# Substitutions in a Minibinder Against a DUF7448 Domain-Containing Protein

The starting design is a 63-residue minibinder with two helices. It rests against its target, a DUF7448 domain-containing protein, mainly through helix 2.

Target sequence: MTRTIELPDYYEPDWENGRYGSLEELKELLLHKRITEWDKDHLLLEDGTKVAIKMSESDCCAHAGGEFKNVQLDAVITDVKFGEPNKFDNGDGTTCQNTVTIYHNQNPIALAECEANDGNGGYYYSVASLVIGEIHFPVAEA

Starting design: QTREEIERRMEELEIRFHARRDPIAAIIQADPANDPARQEYRDLRRAFHAEMHPLMAELAAAQ

A model of the two together, with the target as the first chain:
């Protein structure tokens, strides 16, 4: 009997096999490699590594996400830096924004802009991450 | 029970939640990759919502 599996349109993390990772782990996965393809949702490296922006956690109406921007292909990655979280009152709760910048020497060659909110009345929680395989690197959370 | 009684119960629940959440959030802020702390926070949020959602329903019905 042939089994058909349909994937959902949205991301659902597998926390039985997944975990959060550190900046040092992220660097180990990215440094000395080149970006060969991209869109707003992912980068693809020359070794097949895919870096995606995903909502790692969400309660109810809280939402998190982001986009890659300003990507330059084929430059060697030499550093990865997180920005400073910017939290502000969004009228009904809190929004957090943050960035990750990928560098070739002193030149930015990719930018991830992420944001997360804590939902209606600030009761909830969300996390936007860079995701490689099952390892989540949190960027913005609220 | 009245709207005021339901709202008091919700406020008391929020106070208990924050008192338990704040130490965990500090651990996560210092080490965002601390999986045990992240899991403890998920469990705490799940417990909080399990108590809070029925109160929200009671409040809506009291109007």
């Amino acid at each position: 009997m042939t089994r058909t599996i349909e994937l959902p349109d949205y991301y659902e993390p597998d926390w039985e096999n997944g975990r959060y990772g550190s900046l040092e782990e992220l660097k180990e996965l990215l440094l000395h490699k080149r970006i060969t393809e991209w869109d707003k949702d992912h980068l693809l490296l020359e070794d097949g590594t895919k870096v995606a922006i995903k909502m790692s956690e969400s309660d109810c109406c809280a939402h998190a996400g982001g986009e890659f921007k300003n990507v330059q292909l084929d430059a060697v990655i030499t550093d990865v830096k997180f920005g400073e979280p910017n939290k502000f009152d969004n009228g009904d709760g809190t929004t957090c924004q943050n960035t990750v910048t990928i560098y070739h020497n002193q030149n930015p060659i990719a930018l991830a802009e992420c944001e997360a909110n804590d939902g209606n009345g600030g009761y909830y929680y969300s996390v936007a991450s860079l995701v490689i395989g099952e390892i989540h690197f949190p960027v913005a959370e609220a | 029970q009245t709207r005021e009684e339901i709202e008091r119960r919700m406020e008391e629940l929020e106070i208990r939640f924050h008192a338990r959440r704040d130490p965990i959030a500090a651990i996560i802020q210092a080490d965002p990759a601390n999986d045990p702390a992240r899991q403890e926070y998920r469990d705490l949020r799940r417990a909080f919502h399990a108590e809070m959602h029925p109160l929200m329903a009671e409040l809506a019905a009291a109007q």

Binder R38, R42 and R45 form salt bridges with acidic residues on the target's strands, while binder E14, Y41, H49 and M56 meet a run of target tyrosines, Y123 to Y125. Binder A33 and D35 lie against the target loop around Y20.

All structures and binding outcomes here come from computational prediction, not measurement. Each variant modifies the working design, the best binder so far, and is compared with it.

## 1. R38→F/H49→L

Q: In helix 2, R38 touches target Y20, hydrogen-bonds to target Y125 and pairs with target E141, while H49 lies against target Y124. Does R38→F/H49→L raise binding?

A: It doesn't; predicted binding falls sharply, and the variant has no reliable placement. Losing the arginine's polar bonds may be responsible, but the two substitutions cannot be separated here.

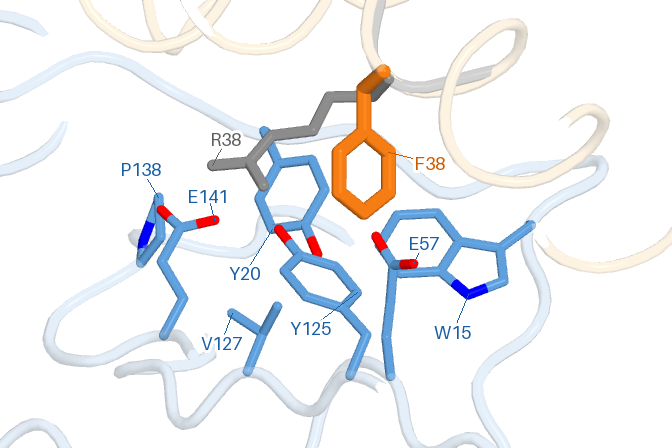
R38→F overlaid on the earlier pose, with the old side chain gray, the new one orange, and target residues including Y20, Y125 and E141 blue. Throughout, dashed lines are the polar contacts of just the one model drawn; the text follows the consensus of the predictions, so the two can differ.

## 2. E14→W/A47→G

Q: E14 in helix 1 touches and hydrogen-bonds to target Y123; A47 in helix 2 has no consistent partner. Would ordering E14→W/A47→G give me a better binder?

A: Yes, a better one is predicted, and it becomes the working design. W14 rests against target Y123, while G47 makes no lasting contact. Aromatic packing plausibly outweighs the lost hydrogen bond, though neither substitution is tested alone.

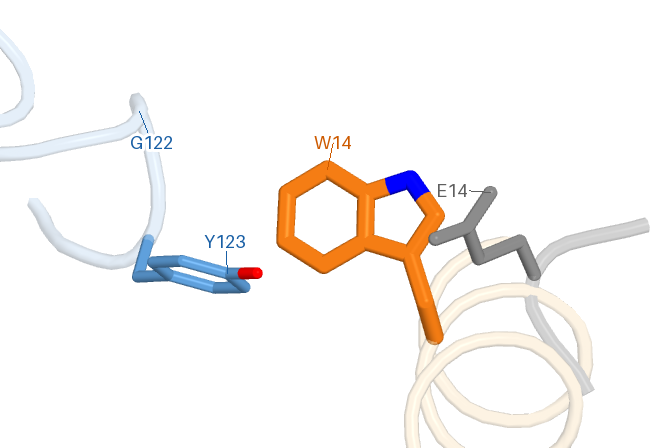
E14→W beside target G122 and Y123.

## 3. W14→K/M56→Q

Q: W14 and M56, on different helices, both contact target Y123. Can I order W14→K/M56→Q without worrying about losing binding?

A: No, binding is expected to drop. K14 still meets target Y123, but Q56 only grazes it. Binder H49 trades its hydrogen bond to that tyrosine's backbone for packing and leaves target D59. The tyrosine may prefer less polar neighbors.

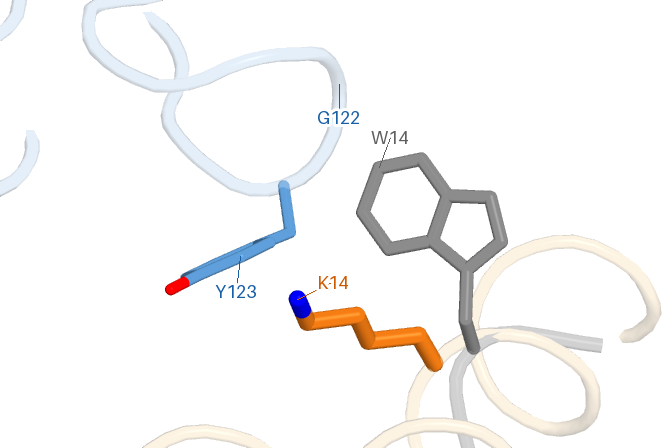
W14→K beside target G122 and Y123.

## 4. D35→Y

Q: D35, early in helix 2, touches target R19 and hydrogen-bonds to the backbone of target Y20. What does D35→Y do to target engagement?

A: Much weaker engagement is predicted, with no convincing bound arrangement. A bulky ring probably cannot reproduce the short side chain's close approach to the backbone.

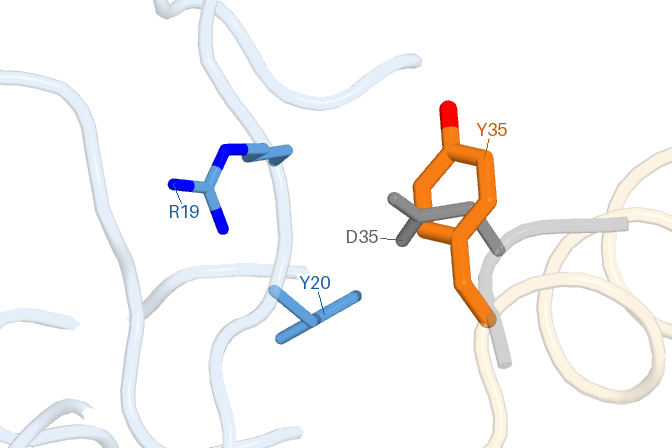
D35→Y beside target R19 and Y20.

## 5. R38→V

Q: Binder R38 links target Y20, Y125 and E141. Is binding preserved in the R38→V variant?

A: No, it is predicted to be greatly reduced, and the binder's position becomes uncertain. Valine is short and uncharged, so it presumably cannot replace either the salt bridge or the hydrogen bond.

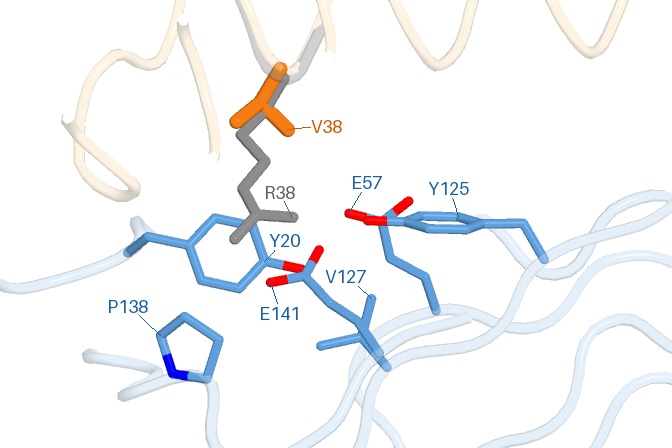
R38→V overlaid on the earlier pose, near target Y20, Y125 and E141.

## 6. Y41→N

Q: Y41 in helix 2 leans on target Y125. Is Y41→N better, worse or a tie?

A: Better, by prediction, and it is carried forward. N41 hardly reaches target Y125, while binder H53 gains contact with target P8. Removing the ring may let the helix settle differently; the local contacts alone do not explain the gain.

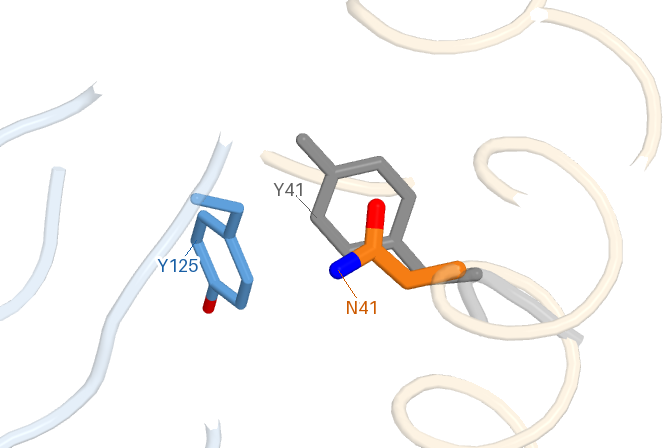
Y41→N beside target Y125.

## 7. R38→M

Q: R38 still lies against target Y20 and bonds with target Y125 and E141. Does R38→M raise binding?

A: It doesn't; modelled binding is far lower, and no dependable pose emerges. Methionine is long and flexible, which suggests that reach is insufficient without arginine's charge and hydrogen-bond donors.

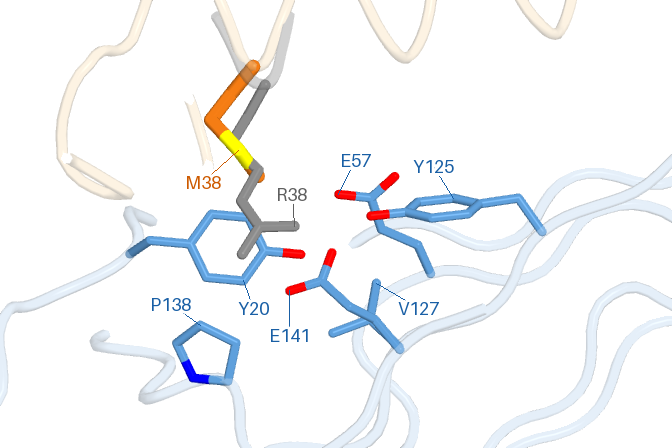
R38→M overlaid on the earlier pose, near target Y20, Y125 and E141.

## 8. F48→V

Q: F48 in helix 2 sits against target Y123. Would ordering F48→V give me a better binder?

A: No, a far worse one is predicted. V48 makes no sustained contact, and binder R42, R45 and H49 lose interactions with target W15, D59 and Y10, respectively. The large ring may brace the helix in a position that serves these other residues.

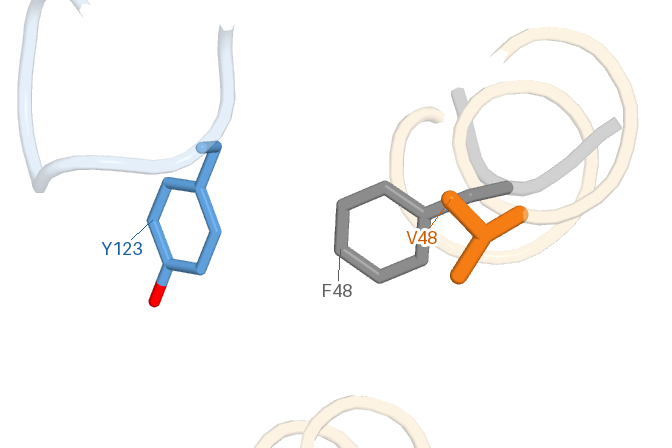
F48→V beside target Y123.

## 9. H49→F

Q: Binder H49 now touches target P8, Y10, D59 and Y124, and hydrogen-bonds to target Y10 and the Y123 backbone. Can I order H49→F without losing binding?

A: No, predicted binding drops. F49 contacts target Y10, D59, Y123 and Y124 but forms neither hydrogen bond. Binder R42 and H53 also lose their bonds to target E12 and Y124, respectively. Histidine's ring nitrogens seem to supply something that packing cannot.

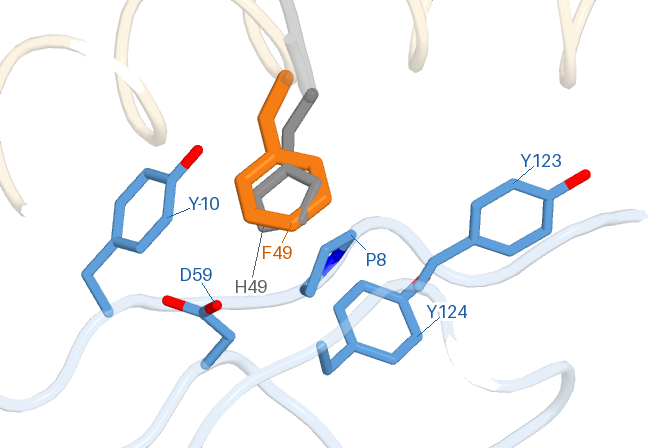
H49→F among target P8, Y10, D59, Y123 and Y124.

## 10. D35→E/R45→K

Q: D35 bonds to the backbone of target Y20; R45, midway along helix 2, pairs with target D59 and touches target Y125. How does D35→E/R45→K affect engagement?

A: Computed engagement is much weaker, with no trustworthy placement. Both charges are conserved, so side-chain length or shape probably matters at one or both positions.

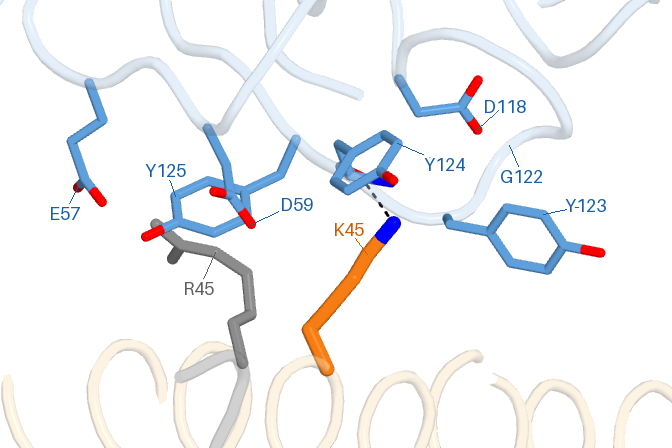
R45→K near target E57, D59 and Y123 to Y125.

## 11. A33→S/R45→S

Q: A33, in the binder's loop, touches target Y20 and G21, while R45 engages target D59 and Y125. Is binding preserved with A33→S/R45→S?

A: No, a large reduction is predicted. Both serines keep the packing contacts, but the salt bridge to target D59 disappears. Binder R38 loses its bond to target Y125, and binder R42 leaves target E12 and W15. The missing arginine is the likelier cause, although this pair does not isolate it.

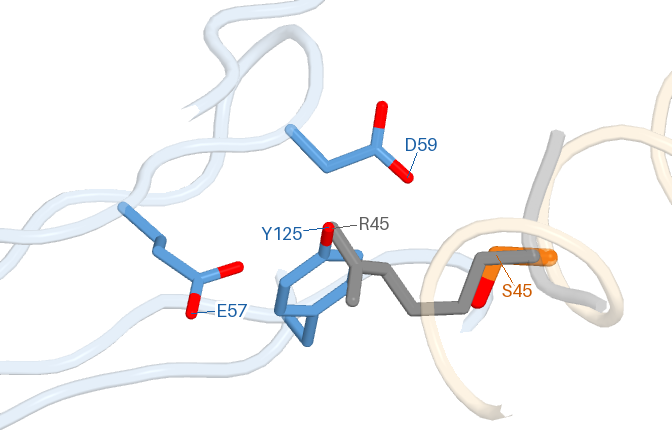
R45→S beside target E57, D59 and Y125.

## 12. R45→M

Q: R45 combines a salt bridge to target D59 with packing against target Y125. Is R45→M better, worse or a tie?

A: Worse, by a wide predicted margin. M45 shifts to target Y11 and Y124. Binder H49 hydrogen-bonds to target D59 instead of Y10, and binder R42 loses target E12 and W15. A nonpolar chain apparently suits this acidic patch poorly.

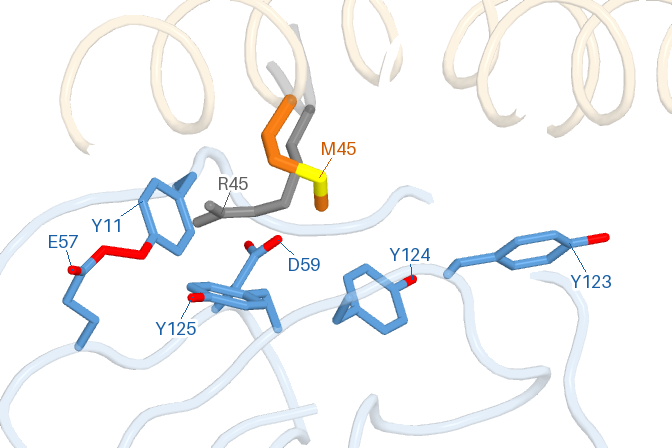
R45→M near target Y11, E57, D59, Y124 and Y125.

## 13. P32→Y/A33→I

Q: In the binder's loop, P32 skims target Y20 and P138, and A33 contacts target Y20 and G21. Does P32→Y/A33→I raise binding?

A: It doesn't; it lowers predicted binding. Y32 meets target P138 and hydrogen-bonds to the backbone of target L23, while I33 adds target S22. Binder M52 and P54 gain target Y123 and I5, respectively. These added contacts do not explain the decline; strain in the loop is one possibility.

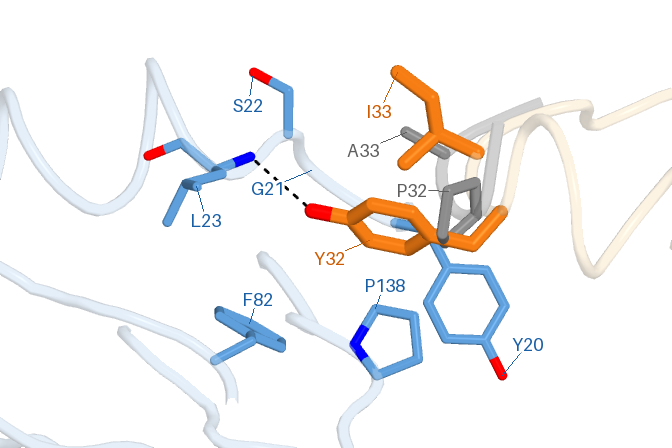
P32→Y/A33→I near target Y20 to L23 and P138.

## 14. D35→N

Q: Binder D35 hydrogen-bonds to the backbone of target Y20. Would ordering D35→N give me a better binder?

A: Yes, a better binder is expected, and N35 joins the working design. It keeps the hydrogen bond and nestles against target R19 and Y20, though binder A33 loses target Y20. Asparagine has aspartate's size, and its neutral amide may be easier to bury against this loop.

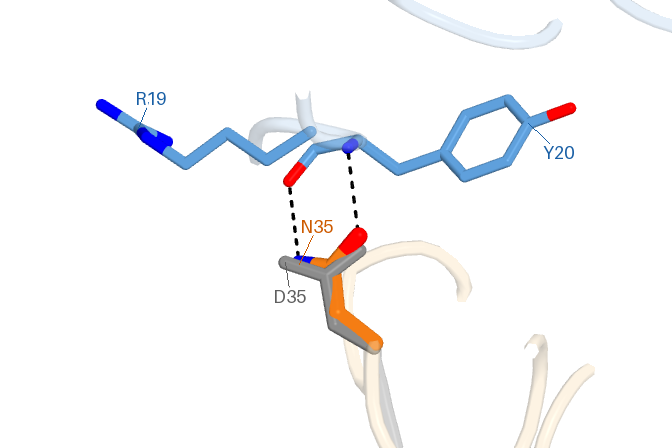
D35→N beside target R19 and Y20.

## 15. A50→H

Q: A50 in helix 2 just brushes target L7. Can I order A50→H without losing binding?

A: Yes, predicted binding holds about steady, and the working design keeps A50. H50 also only brushes target L7, suggesting a peripheral position. Binder R38 loses its hydrogen bond to target Y125, so that bond alone may be dispensable.

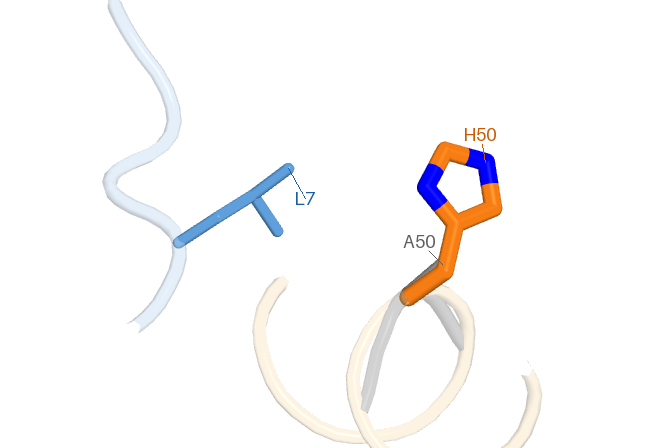
A50→H beside target L7.

## 16. P32→L

Q: Binder loop residue P32 makes glancing contact with target Y20 and P138. What does P32→L do to engagement?

A: Essentially no change is predicted, so P32 stays. L32 rests on target P138, binder H49 and H53 gain packing with target Y123, and the H53 hydrogen bond moves there from target Y124. These rearrangements appear to bring no net benefit.

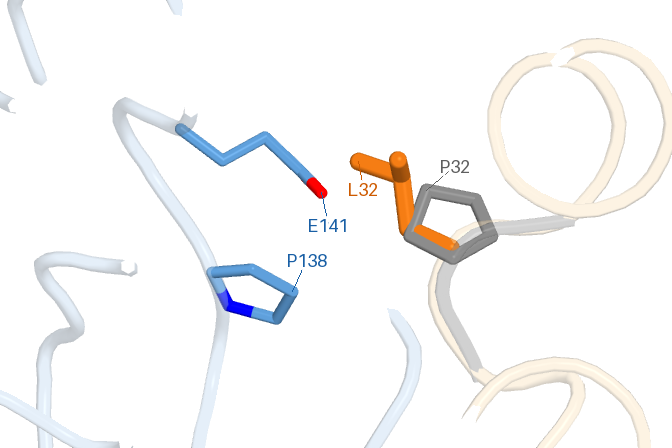
P32→L beside target P138 and E141.

## 17. R45→E

Q: R45 now pairs with both target E57 and D59 and touches target Y125. Is binding preserved with R45→E?

A: No, modelled binding is greatly reduced. E45 retains only the tyrosine contact. Binder R38, R42 and R46 lose interactions with target Y125, E12 and Y10, respectively. Repulsion from the two target acids probably compounds the loss of the salt bridges.

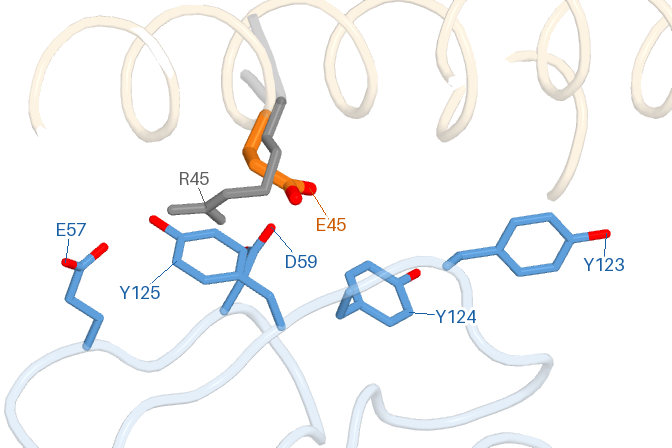
R45→E near target E57, D59 and Y123 to Y125.

## The best design and what the target wants

The best design carries E14→W/D35→N/Y41→N/A47→G. It is predicted to bind far better than the starting design, with a confidently modelled interface.

Final design: QTREEIERRMEELWIRFHARRDPIAAIIQADPANNPARQENRDLRRGFHAEMHPLMAELAAAQ

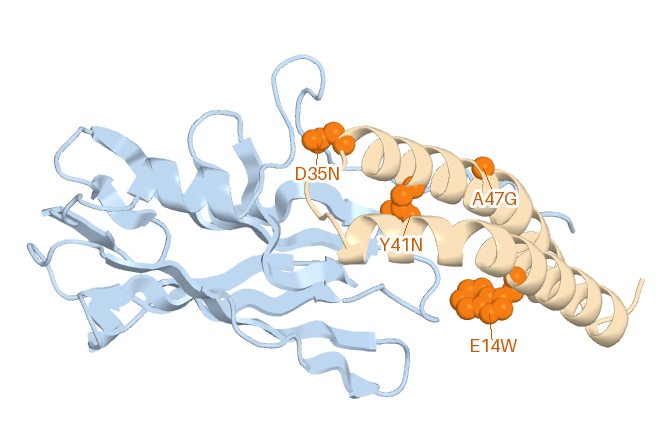
The final complex, with the target pale blue, the binder pale orange and the side chains that differ from the start as orange spheres.

The predictions favor a helix that presents arginines to the target's acids. Binder R38 pairs with target E141, and binder R45 with target E57 and D59. Every variant replacing either fares far worse. Binder R42 and R46 extend this network to target E12, although neither is tested by substitution.

Around target Y123, the predictions favor large hydrophobic side chains. The evidence is clearest for binder F48, since W14 and M56 change only alongside other positions. Binder position 49 does better with histidine, which both packs and hydrogen-bonds, than with phenylalanine.

Compact, neutral asparagine is favored at binder position 35, where it bonds to the target's backbone, and over tyrosine at position 41, where it makes little contact. The changes to avoid are removing the central arginines, shrinking binder position 48, adding bulk at 35, and enlarging 32 and 33 together. Extra contacts alone do not ensure stronger predicted binding.